Editing a nanobody against an HTH cro/C1-type domain protein

The target, an HTH cro/C1-type domain-containing protein from Gammaproteobacteria: MPNNQHVKRVAKIIGTQVELAKRLGVKPATVNQWVTGVRRVPPIRAVQMEDITDGVVSRIDLCPNFPWQTLEKAG

The starting nanobody: QVQLQESGGGLVEAGGSLRLSCLGSGLTSSIRVNGWFRQAPGKEREFVASIARRSGSTNYADSVKGRFTISRDNAKNTVYLQMSSLKPEDTAVYYCAGFSPEDLAVWGQGTQVTVSS

The site on the target combines Arg9, Ile13, Ile14, Arg23 and Thr53, in helices, with Gly15, Asp54 and Val56, in loops. At the start, binder Val33, Phe47 and Phe99 cover its nonpolar side chains, while binder Arg32, Arg53 and Arg54 gather around target Asp54. Numbering is sequential along each chain and follows no antibody scheme.

All structures and outcomes here are computed predictions, and real binding may differ. Each variant is built on and compared with the template, the best design so far, which is initially the starting nanobody.

Problem 1. What does S50R in CDR2 do?

Solution. It gives a predicted loss. Binder Ser50 only grazes target Ile13 and Ile14, and with arginine the binder has no reliable placement. A long, charged side chain probably fits poorly beside these isoleucines.

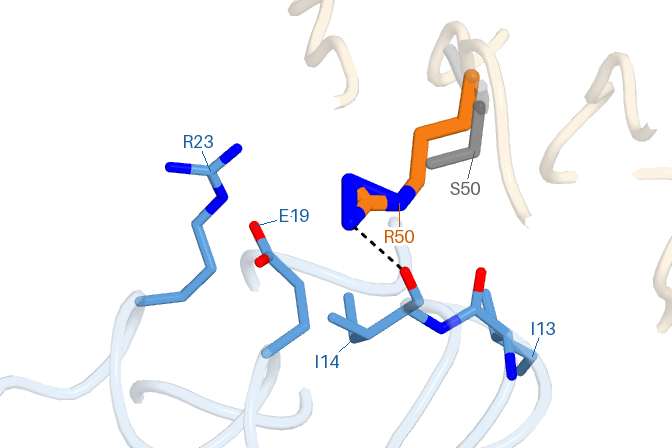
S50R beside target Ile13, Ile14, Glu19 and Arg23, with the old side chain gray, the new one orange and target residues blue. Only one of the repeated predictions is pictured each time, with dashes for its possible hydrogen bonds; the text goes by what most predictions agree on, which may be fewer bonds.

Problem 2. How does R32K in CDR1 fare?

Solution. A loss is predicted. Binder Arg32 hydrogen-bonds to the backbone of target Asp54 and rests against Asp54 and Val56, whereas the lysine variant's pose is uncertain. Lysine keeps the charge, so arginine's flat, hydrogen-bonding guanidinium group may be what matters.

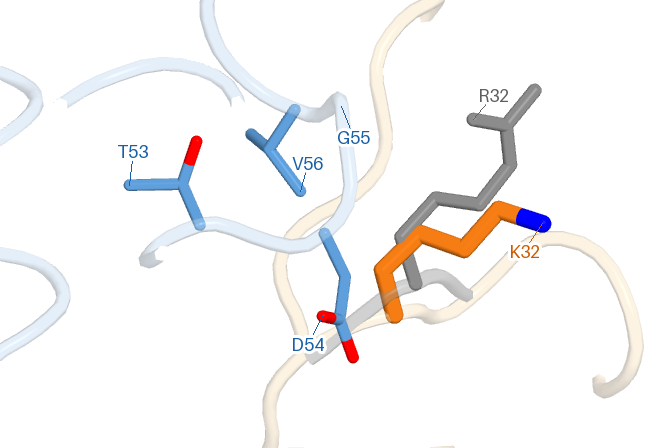
R32K near target Thr53, Asp54, Gly55 and Val56.

Problem 3. What follows from R32Y+R53K+P101Y, one edit in each CDR?

Solution. The result is a predicted loss. In the template, binder Arg32 and the backbone of Arg53 hydrogen-bond to target Asp54, and binder Pro101 brushes target Arg9, Gly55 and Val56. The variant cannot be placed with confidence, and no single edit can be blamed.

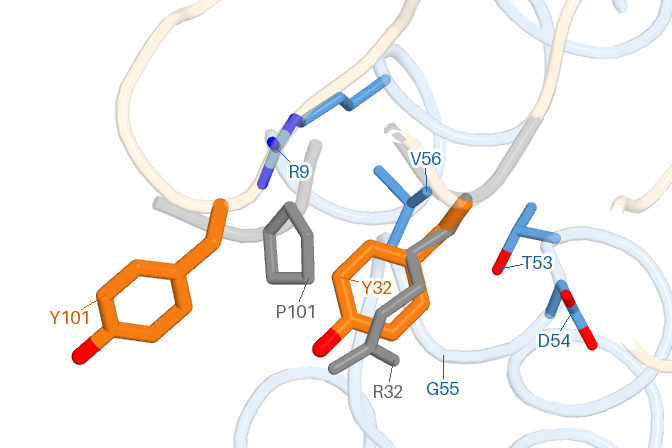
R32Y and P101Y laid onto the template's pose, with target Arg9, Asp54 and Val56.

Problem 4. How does R32M+R53Y+F99Y, also spread over the three CDRs, compare?

Solution. It comes out as a predicted loss. Besides replacing two partners of target Asp54, it adds a hydroxyl to binder Phe99, which lies against target Ile13 and Val56. A polar group may be unwelcome there, but the new pose is unreliable and the edits' effects cannot be separated.

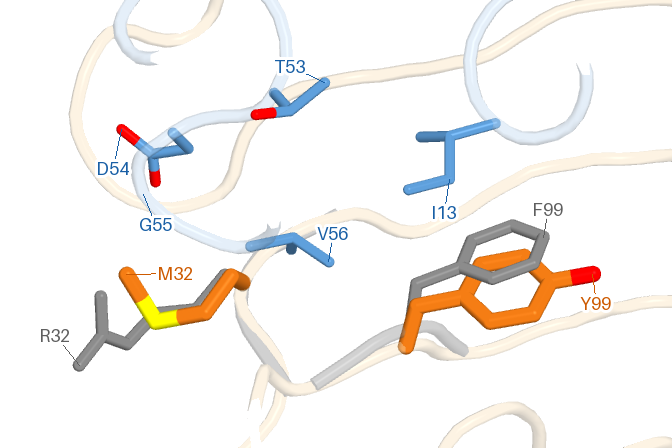
F99Y and R32M laid onto the template's pose, with target Ile13, Asp54 and Val56.

Problem 5. What is the effect of L104P in CDR3?

Solution. This is a predicted gain, and the variant becomes the template. Neither leucine nor proline keeps steady contact with the target. Elsewhere, binder Ser50 gains a hydrogen bond to the backbone of target Ile13, and binder Asn59 settles against target Ile14. Proline restricts the backbone, so it may act indirectly by shaping CDR3.

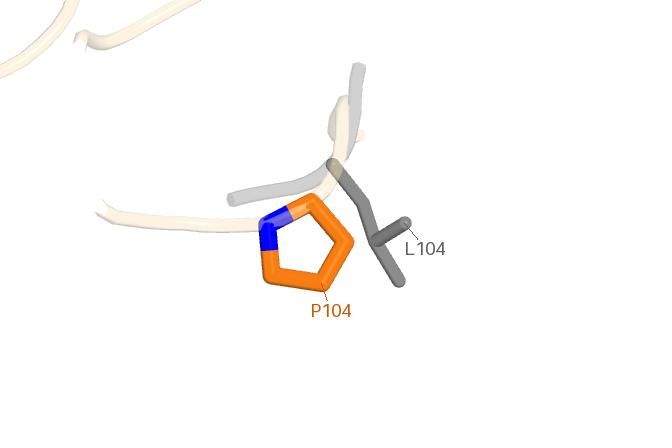
L104P, with no target residue close enough to draw.

Problem 6. What happens with A52F+S100A+D103E, in CDR2 and CDR3?

Solution. A predicted gain makes this the new template. Binder Ala52 meets only target Asp54, while Phe52 also reaches Ile13, Ile52 and Thr53. Binder Ala100 keeps serine's backbone hydrogen bond to target Arg9, and Glu103 forms one where aspartate hardly made contact.

In exchange, binder Val33 leaves target Thr53, and binder Arg54 and Ser57 lose their hydrogen bonds to target Asp54 and Arg23, respectively. The ring's wider nonpolar coverage plausibly outweighs this, though no variant isolates it.

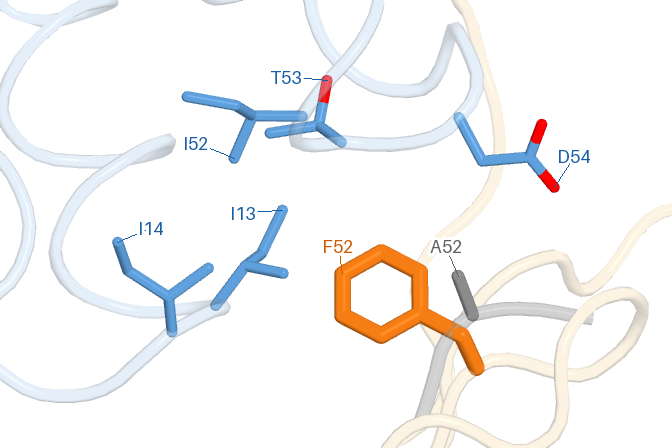
A52F among target Ile13, Ile14, Ile52, Thr53 and Asp54.

Problem 7. Where does F99K in CDR3 lead?

Solution. It leads to a large predicted loss. Binder Phe99 covers target Ile13 and Val56, and with lysine no dependable pose emerges. The likely cost is trading an aromatic ring for a charge on a hydrophobic surface.

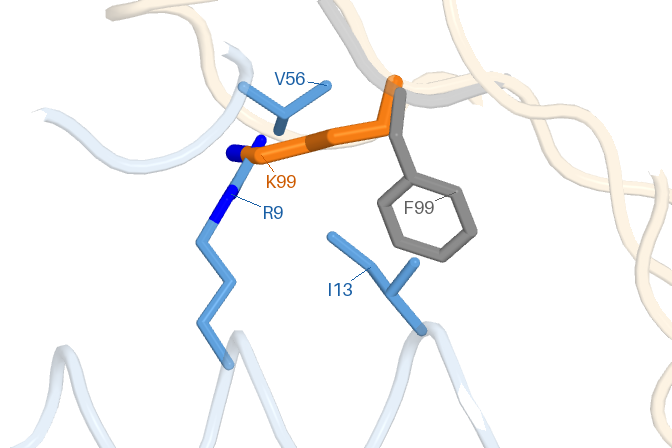
F99K laid onto the template's pose, with target Arg9, Ile13 and Val56.

Problem 8. How does the design respond to V33M in CDR1?

Solution. The predicted loss is large. Binder Val33 sits against target Ile13, while the methionine variant has no trustworthy placement. Both side chains are nonpolar, which suggests that the longer one lacks room.

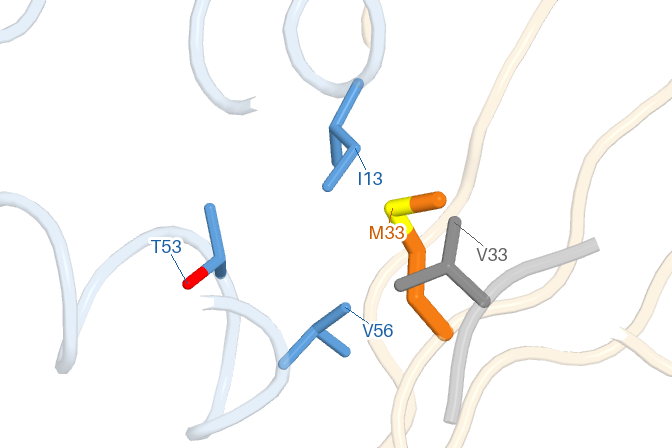
V33M near target Ile13, Thr53 and Val56.

Problem 9. What does A105T in CDR3 bring?

Solution. It brings a predicted gain and joins the template. Alanine and threonine alike only skim target Arg9, so the contacts do not explain the result.

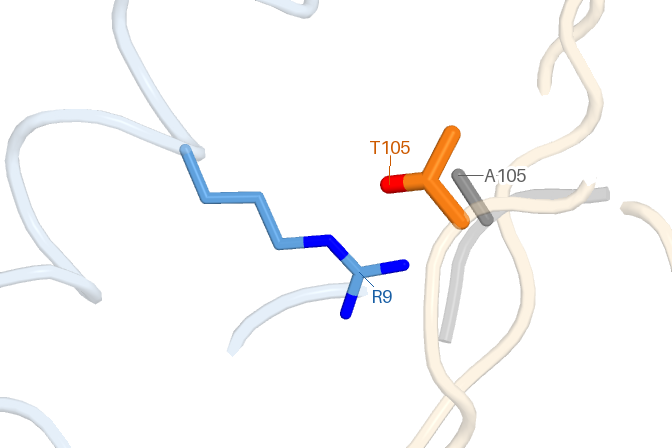
A105T beside target Arg9.

Problem 10. How does S50P in CDR2 turn out?

Solution. A large loss is predicted. Binder Ser50 hydrogen-bonds to the backbone of target Ile13, whereas proline, which has no donor, just brushes Ile13 and Ile14. Binder Phe47 and Asn59 stop packing against target Ile14, and binder Phe52 leaves target Ile52. New contacts, from binder Phe47 to target Thr16 and hydrogen bonds from binder Asn59 to target Glu19 and the Ile14 backbone, apparently do not compensate.

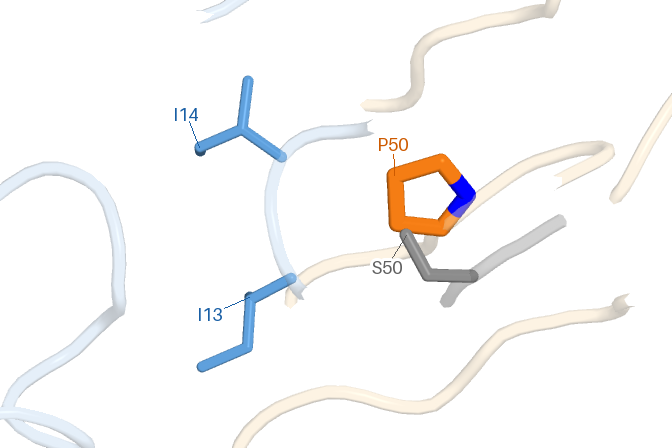
S50P beside target Ile13 and Ile14.

Problem 11. What comes of N59V in CDR2?

Solution. The variant shows a predicted loss. Binder Asn59 rests on target Ile14 and hydrogen-bonds to Arg23. Valine's side chain cannot make that bond and has only faint contact with target Ile14, Glu19 and Arg23. Binder Phe52 also loses its packing with target Ile52 and Asp54, suggesting that the disturbance spreads.

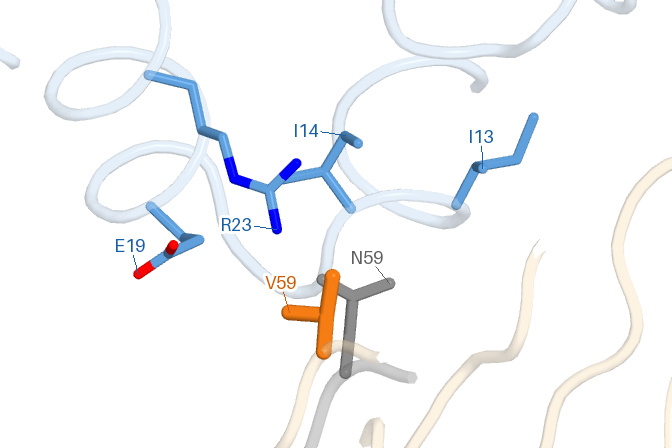
N59V near target Ile13, Ile14, Glu19 and Arg23.

Problem 12. What is the outcome of R32Y+S50T+F52I, in CDR1 and CDR2?

Solution. Together they produce a large predicted loss. Binder Arg32 and Ser50 bond to the target backbone at Asp54 and Ile13, and binder Phe52 spans the surface between those residues. With all three replaced, the pose is too uncertain to read, and each edit's share is unknown.

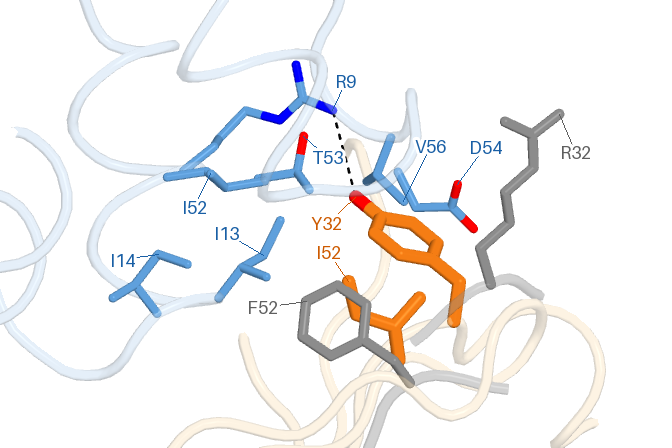
F52I and R32Y with target Ile13, Ile52, Asp54 and Val56.

Problem 13. How does R32N in CDR1 compare with the template?

Solution. It amounts to a large predicted loss. Like arginine, binder Asn32 hydrogen-bonds to the backbone of target Asp54 and touches Val56, but it no longer packs against Asp54. Arginine's reach and its charge near this acidic residue may both count, since lysine shows that charge alone is insufficient.

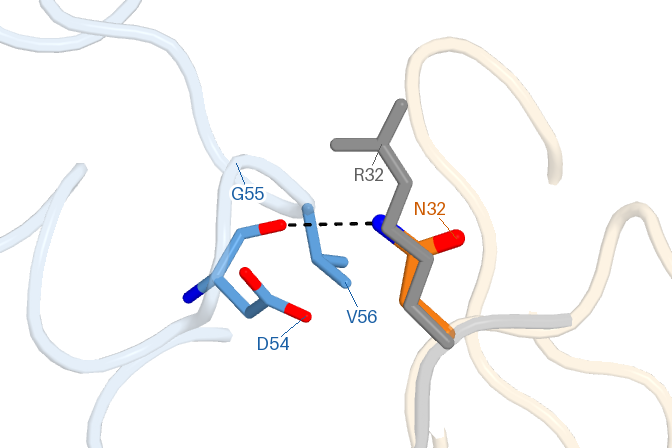
R32N beside target Asp54, Gly55 and Val56.

Problem 14. What does S50G+R54M+A100M, in CDR2 and CDR3, do?

Solution. The prediction is a large loss. Binder Gly50 gives up serine's bond to the backbone of target Ile13, and binder Phe52 and Asn59 lose their packing with target Ile13 and Ile14, respectively. Binder Met54, like the arginine before it, scarcely meets target Asp54. Binder Met100 makes a backbone hydrogen bond to target Arg9, which Ala100 only grazes in this template. Losing Ser50 is a plausible cause, but the edits come together.

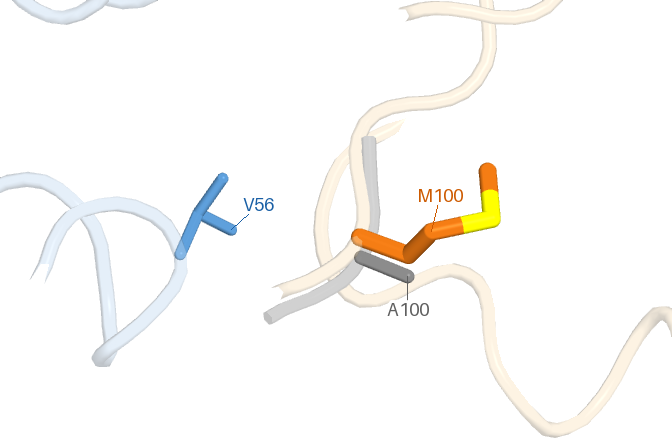
A100M near target Val56.

Problem 15. What happens with S55T+E102G, in CDR2 and CDR3?

Solution. The pair yields a predicted gain and is carried into the template. Binder position 55 has no lasting target contact before or after, and position 102 stays in light contact with target Val56. These contacts leave the gain unexplained.

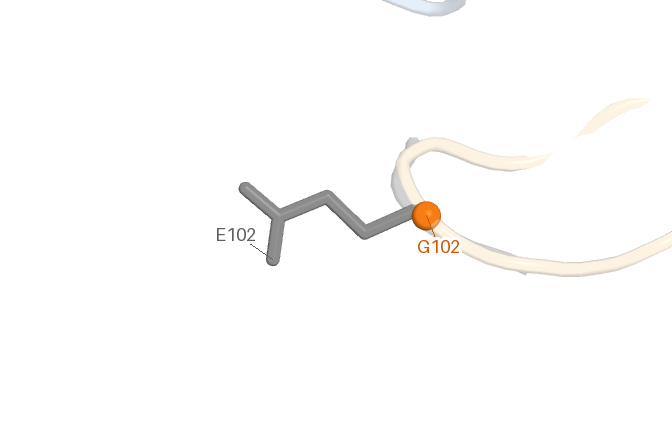
E102G, with no target residue near enough to be shown.

Problem 16. How does F52H+P101Y+G102Y, in CDR2 and CDR3, fare?

Solution. It ends in a large predicted loss. In the template, binder Phe52 covers target Ile13, Ile52, Thr53 and Asp54, while binder Pro101 presses on target Val56 and Gly102 brushes it. The variant finds no convincing pose. A more polar ring at 52, added bulk in CDR3, or both could be responsible.

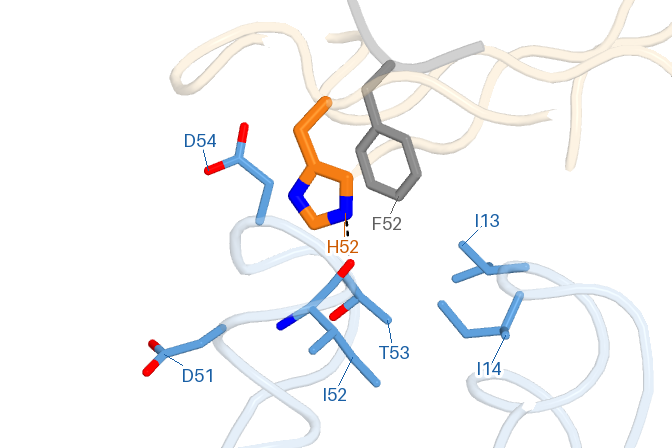
F52H among target Ile13, Ile14, Ile52, Thr53 and Asp54.

The best design overall is variant 15, which carries A52F+S55T+S100A+E102G+D103E+L104P+A105T. It shows a large predicted gain over the start, and its interface is modelled with confidence.

Its sequence: QVQLQESGGGLVEAGGSLRLSCLGSGLTSSIRVNGWFRQAPGKEREFVASIFRRTGSTNYADSVKGRFTISRDNAKNTVYLQMSSLKPEDTAVYYCAGFAPGEPTVWGQGTQVTVSS

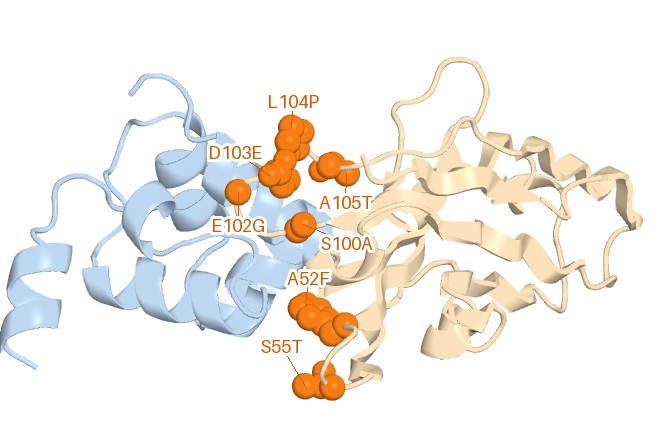
The whole final complex, with the target pale blue, the binder pale orange and side chains that differ from the start as orange spheres.

Against this target, the predictions favor close-fitting nonpolar cover for Ile13, Ile14 and Val56. In the final model, binder Phe52 bridges target Ile13 and the stretch from Ile52 to Asp54, binder Phe99 lies over target Lys12, Ile13 and Val56, and the compact binder Val33 meets target Ile13. Binder Pro101 adds contact with target Val56. In the framework, the unedited Phe37 rests on target Lys12, and Phe47 on target Ile14 and Gly15.

Around that patch, the predictions favor binder serine at 50 and arginine at 32, each hydrogen-bonded to the target backbone, and asparagine at 59 beside target Ile14. Binder Arg54 forms a salt bridge with target Asp54, and the backbone of binder Glu103 bonds to target Arg9.

They weigh against a positive charge at binder positions 50 or 99, a longer side chain at 33, and the tested replacements for Arg32, Ser50 and Asn59, even one as conservative as lysine for arginine. They favor keeping these contacts and tuning positions with little direct contact, as with proline at 104 and threonine at 105.